The target is a DUF2203 family protein from Paenibacillaceae.

Target sequence: MMNKRYTLEEANELLPTIKQELRQLQRMAEELEDHYTAYRKVKVIYQDGQGDALFEMESRLDFMQMELNLYIENFSRKGVLIKMIHPGLVDFPAILDGEEVLLCWQEGEPHITHYHSWTEGFMGRKPHPEA

Starting minibinder: MTMAEKLDFVVEKIKDKDPRYKADDRVPAQVFVRIDGEIYVMEVEIPEELAEEFKEELSKELGISPDNFIVKKIF

Structure prediction before any mutation:
Amino acid sequence: MMNKRYTLEEANELLPTIKQELRQLQRMAEELEDHYTAYRKVKVIYQDGQGDALFEMESRLDFMQMELNLYIENFSRKGVLIKMIHPGLVDFPAILDGEEVLLCWQEGEPHITHYHSWTEGFMGRKPHPEA
Amino acid sequence: MTMAEKLDFVVEKIKDKDPRYKADDRVPAQVFVRIDGEIYVMEVEIPEELAEEFKEELSKELGISPDNFIVKKIF
């Protein structure tokens, strides 16, 4: 993981890019879930002994998972932490008053306006003094 | 409380109760959960050997059948 730390201004400048990449990530995750749902229905019907059909579906799912994981690395290269893909919940490592914190953005918010400690998580987030 | 907030709270609650989740060998995993017809996807960092136990703890804490969960692949 990159050791990047963001100011509130830097994180908000990056946010439009993050929103765009998150939307693509969400499409990939939703497609994967749809294929998983189809796979589970087929698996319930088949007993052991239908290995070829199930193997092809399982292989497709593994490939889609690998693609999703590679796409997630775009966030890691920026030092951006994805906490939830759908709905989006994204943290930016930062320093506030000499303390390490996470700037927190929830999908639907126009800007980053909150932060929380590494131990309190989203539920403990507070308004940022500069926001 | 939004569902996102509730899910994050439950994940942290499970990790706080059991120090094994703080191990240095944690890896990213995705959790897909279906709640009331909506699909929620979150990324967690947990030791690979605890993935099935984590799924069971999530099921217990959320009161949702394991059939509604997929804890998918550790990077």

All structures and outcomes here are predicted by a model, and none has been measured.

The first step, V41F in the binder's second strand, is predicted to diminish binding. The model cannot place either version reliably on the target, so no contacts explain the result. The start remains the best design so far.

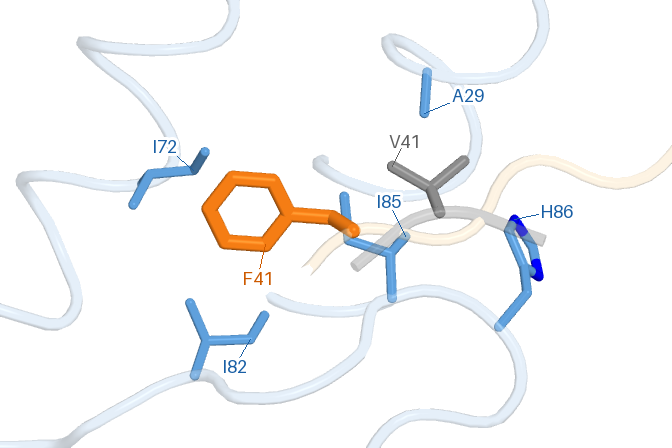
V41F, with the old side chain in gray, the new one in orange, and target A29, I72, I82, I85 and H86 in blue. In every panel, a dashed line is a polar contact in that particular model; only those that persist from model to model count as bonds in the text.

D8L, in the first helix, makes the design far more likely to bind, by the model. The binder now takes a defined position, with its leucine against target M84 and F122. These nonpolar side chains probably welcome leucine, whereas burying a charged aspartate between them would be costly. The change is kept.

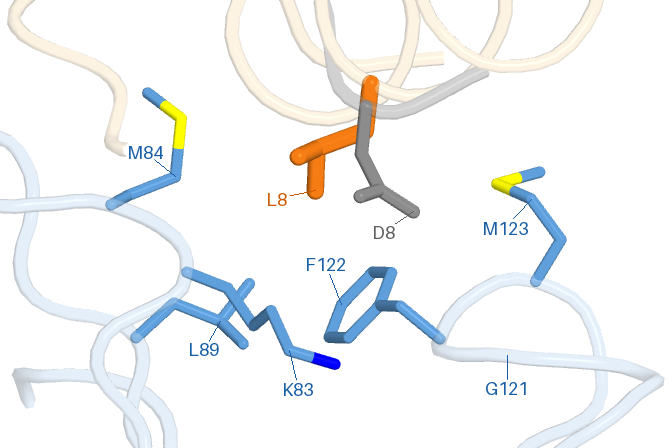
D8L beside target M84, L89, F122 and M123.

E43D, in the second strand, is expected to hurt badly. Glutamate rests against target I82 and shares a backbone hydrogen bond with target K83, but with aspartate the complex no longer has a reliable arrangement. The shorter side chain may offer less nonpolar surface while drawing its charge closer to the paired backbones. Glutamate stays.

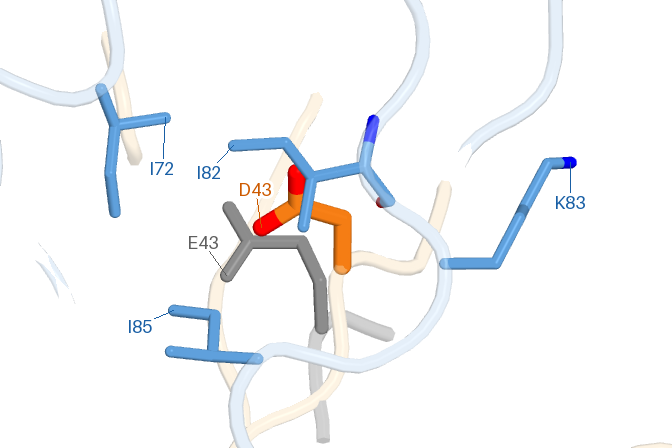
E43D with target I72, I82, K83 and I85.

Predicted binding is essentially unchanged by Q30V in the first strand. A hydrogen bond to target Q65 gives way to nonpolar contact with target L68 and I85, while binder E43 loses its hold on target I82 and K83. The gains and losses may cancel, and the change is not adopted.

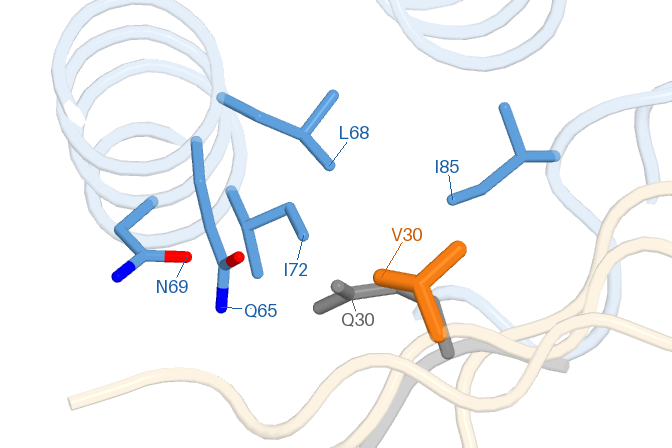
Q30V among target Q65, L68, N69 and I85.

K73Y, in the third strand, reduces predicted binding and is dropped. Lysine only grazes target N69, and tyrosine only grazes target Q65. The binder's first helix even gains contacts with target M84, L89 and M123, so the contacts do not account for the decline.

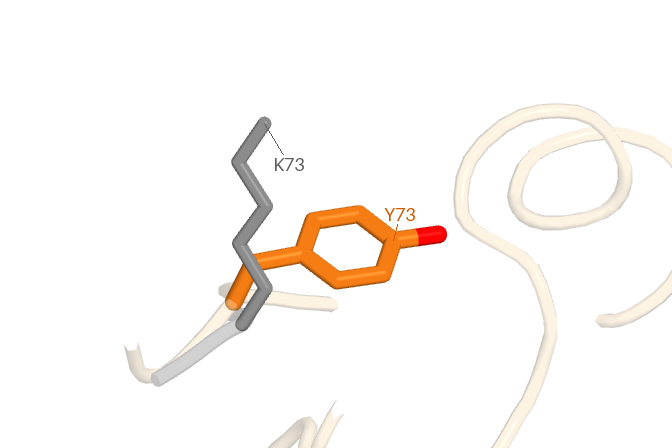
K73Y, with no target residue near enough to draw.

With L50F in the second helix, the design is about as likely to bind as before, by the model. Neither side chain touches the target consistently, which fits the neutral result. Leucine is retained.

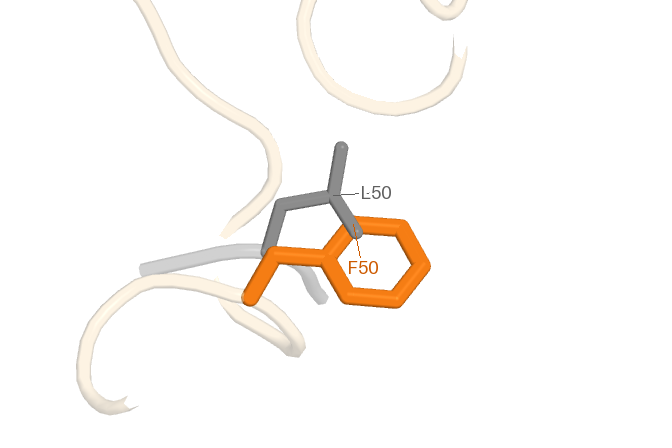
L50F, with no target residue within drawing range.

E43I is predicted to boost binding. Isoleucine preserves the backbone hydrogen bond to target K83 and extends the side chain's contacts from target I82 alone to I72, I82 and I85. A cluster of three isoleucines plausibly suits a branched hydrocarbon better than a carboxylate. Elsewhere, binder A4, L8 and I74 pick up target M84, L89 and I72 respectively, while binder K72 leaves target Q65. This becomes the best design so far.

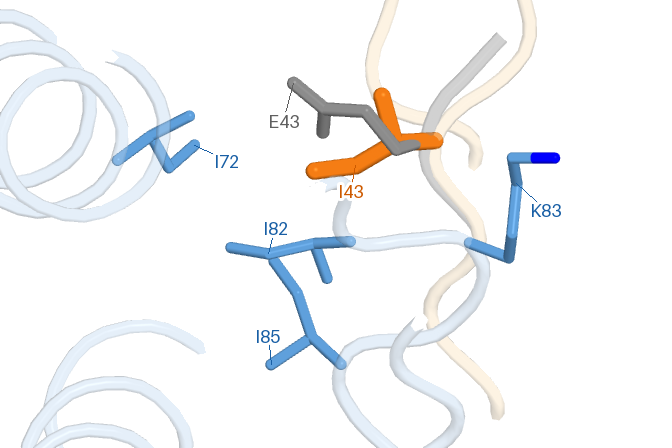
E43I with target I72, I82, K83 and I85.

F69L, in the third strand, leaves predicted binding about level. Both residues hydrogen-bond to target R40 through the backbone, an interaction that needs no particular side chain. Binder L8 and I74 give up their new contacts at no evident cost. The change is set aside.

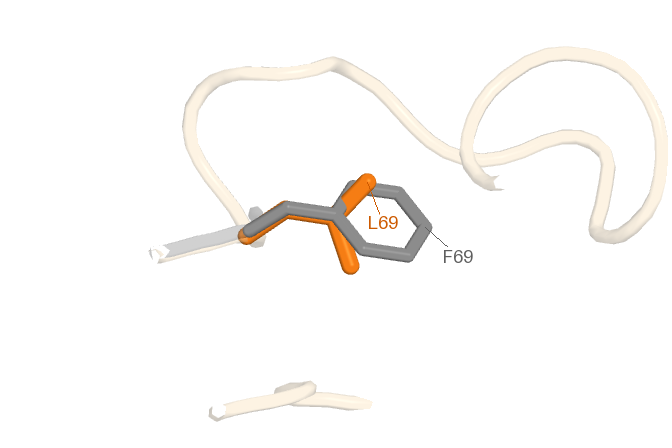
F69L, with no target residue close enough to show.

I43W makes the design far less likely to bind, by the model. Tryptophan still meets target I72 and I82, but loses target I85 and the backbone bond to target K83. The backbone of binder D67 also lets go of target R40. The large ring probably holds the binder's strand away from the target's, and isoleucine stays.

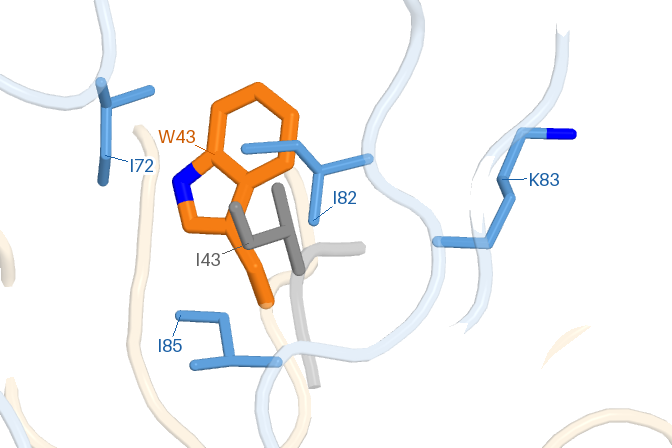
I43W beside target I72, I82, K83 and I85.

I39L, in the second strand, is expected to help. Isoleucine touches only target E33, whereas leucine lies against target E30 and E33 and makes a backbone hydrogen bond to target H86. Binder R34 gains salt bridges to target E30 and D34, and binder I70 reaches target E33, though binder L8 loses target L89. Moving the side chain's branch away from the backbone may let the sheet settle against this acidic stretch of helix. The change is carried forward.

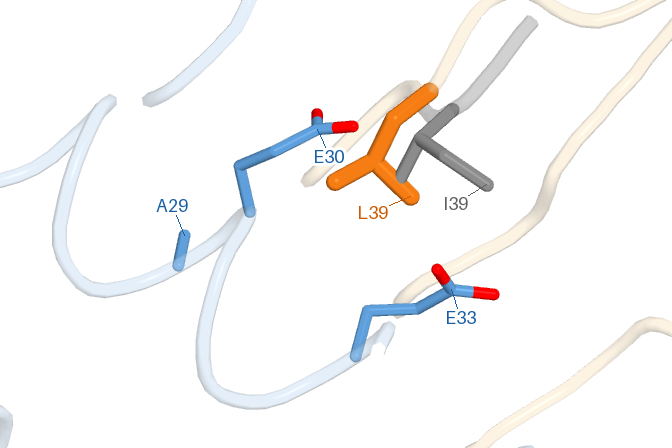
I39L next to target A29, E30 and E33.

V41F, now made on the best design so far, is predicted to diminish binding sharply. Valine touches target I85 and pairs its backbone with target I85 and H86. Phenylalanine keeps all of that and adds target A29 and L68, while binder I70 and I74 lose target E33 and I72 respectively. The ring may crowd the interface and shift the neighboring parts of the binder, although the contacts alone hardly explain so large a drop. Valine is retained.

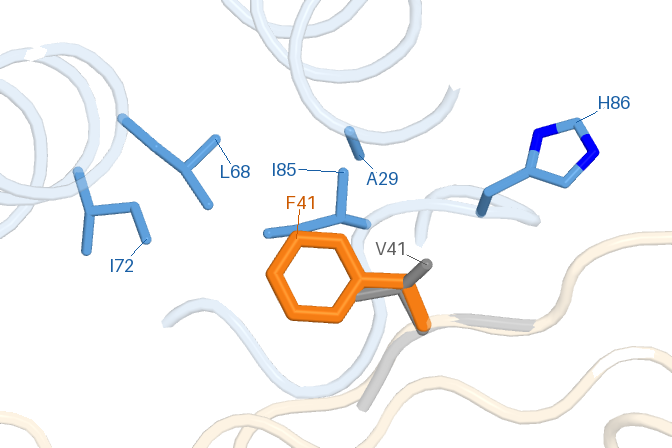
V41F among target A29, L68, I72, I85 and H86.

K72Q, in the third strand, is expected neither to help nor to hurt. Lysine lies along target Y36 and Q65, which glutamine merely brushes, suggesting that this packing contributes little. Lysine stays.

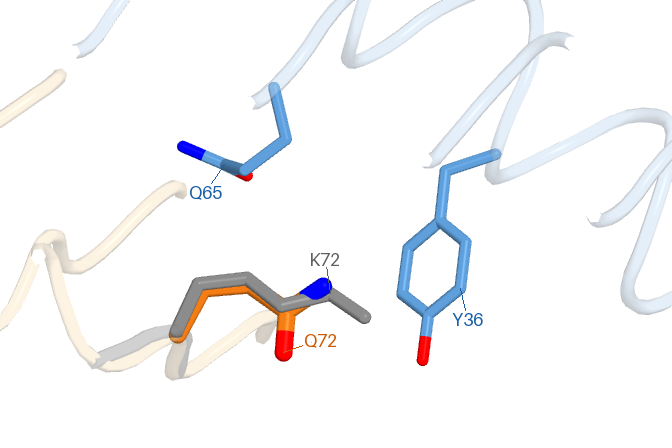
K72Q with target Y36 and Q65.

Predicted binding holds steady with F32Y in the first strand. The ring keeps target A29 and E33 but loses target L32, and binder V41 gains contact with target H86. The added hydroxyl finds no hydrogen-bond partner on the target, and the change is not kept.

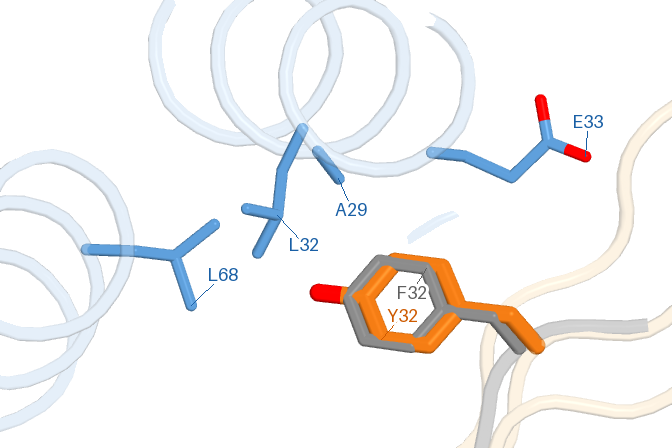
F32Y beside target A29, L32, E33 and L68.

I43Y is expected to hurt. Of the three target isoleucines, tyrosine touches only I82, and the backbone bond to target K83 disappears. Binder A4, Q30 and R34 each lose an interaction as well. As with tryptophan, an aromatic ring seems too bulky to fit while the strands stay paired, so isoleucine remains.

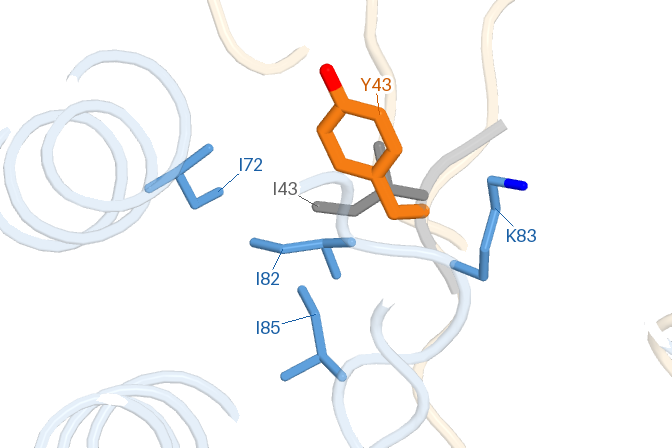
I43Y with target I72, I82, K83 and I85.

I74L, in the binder's tail, makes no real difference to predicted binding. Leucine stays against target I72 and trades packing on target N69 for a backbone hydrogen bond to it. Other contacts shift both ways: binder F75 reaches target N69, for example, while binder Q30 loses its bond there. The best design so far stands.

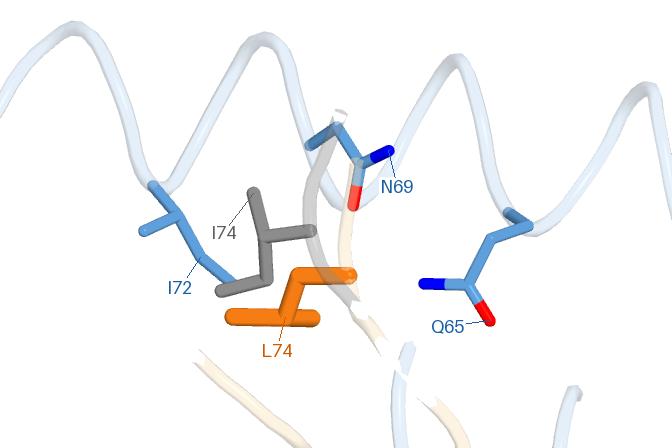
I74L near target Q65, N69 and I72.

The paired change Q30V/F69I, in the first and third strands, improves predicted binding. At binder position 30, hydrogen bonds to target Q65 and N69 and contact with target I72 are replaced by nonpolar contact with target L68. Binder position 69 only skims target R40 before and after. Binder V41 gains packing against target A29 and H86, while binder R34 loses its salt bridge to target E30 and binder I70 loses target E33. The smaller side chains may let the sheet sit more comfortably, but neither can take the credit, since Q30V alone is neutral on an earlier design and F69I is not tested alone. Both are carried forward.

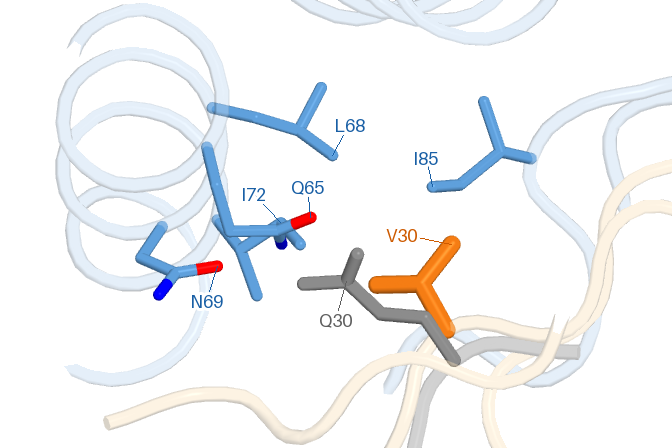
Q30V with target Q65, L68, N69, I72 and I85.

V33A/I74L leaves the design about equally likely to bind, by the model. Binder position 33, in the first strand, has no lasting contact with the target in either form. Leucine again adds a backbone hydrogen bond to target N69, this time keeping the packing on target N69 and I72, while binder V30 slips off target L68. Neither change is adopted.

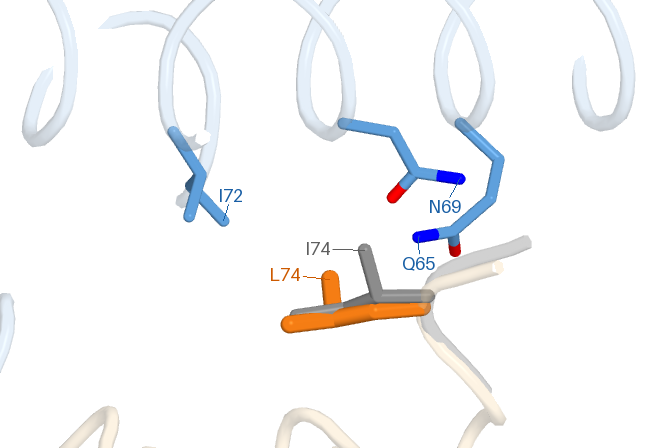
I74L beside target Q65, N69 and I72.

Predicted binding is about the same after V30Y. Where valine touches only target L68, tyrosine also reaches target Q65, I72 and I85 and hydrogen-bonds to target N69. However, binder I43 and I74 both lose target I72, so the ring may be taking over surface its neighbors already cover. Valine stays.

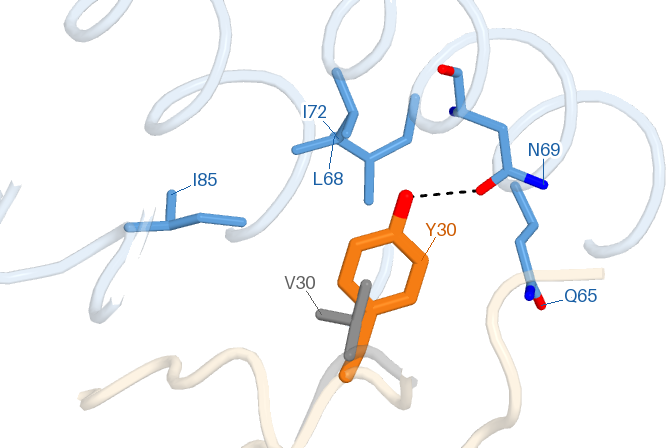
V30Y among target Q65, L68, N69, I72 and I85.

The best design overall carries D8L/Q30V/I39L/E43I/F69I and is far more likely to bind than the start, by the model.

Final sequence: MTMAEKLLFVVEKIKDKDPRYKADDRVPAVVFVRIDGELYVMIVEIPEELAEEFKEELSKELGISPDNIIVKKIF

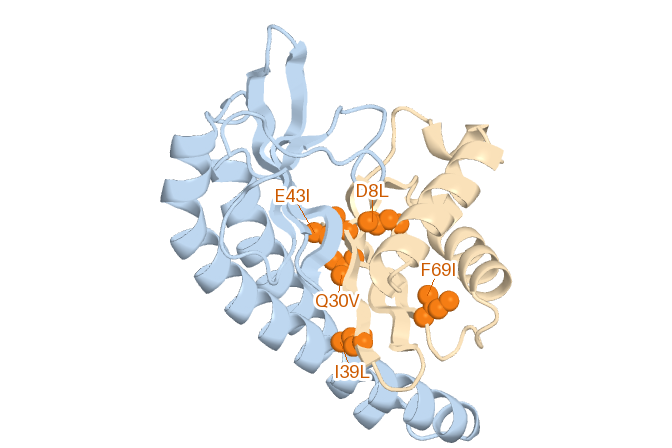
The whole final complex, with the target in pale blue, the binder in pale orange and the side chains that differ from the start as orange spheres.

The predictions favor a binder whose second strand pairs with the target's backbone, binder position 41 with target I85 and H86, and binder position 43 with target K83. Among the side chains tried, compact, branched, nonpolar ones do best there: valine at 41, and isoleucine at 43 against target I72, I82 and I85. On the binder's first helix, leucine at position 8 covers target M84 and F122 and gives the largest predicted gain. Leucine is also preferred at binder position 39, against target E30 and E33, with binder R34 supplying a positive charge nearby. Valine at binder position 30 and isoleucine at 69 are favored as a pair, and position 32 accepts either phenylalanine or tyrosine.

The changes tried at binder positions 33, 50, 72 and 74 make little difference. The predictions argue against aspartate at binder position 8, acidic residues at 43 (especially aspartate), tyrosine at 73, and aromatic rings at 41 or 43, even when the ring touches more of the target.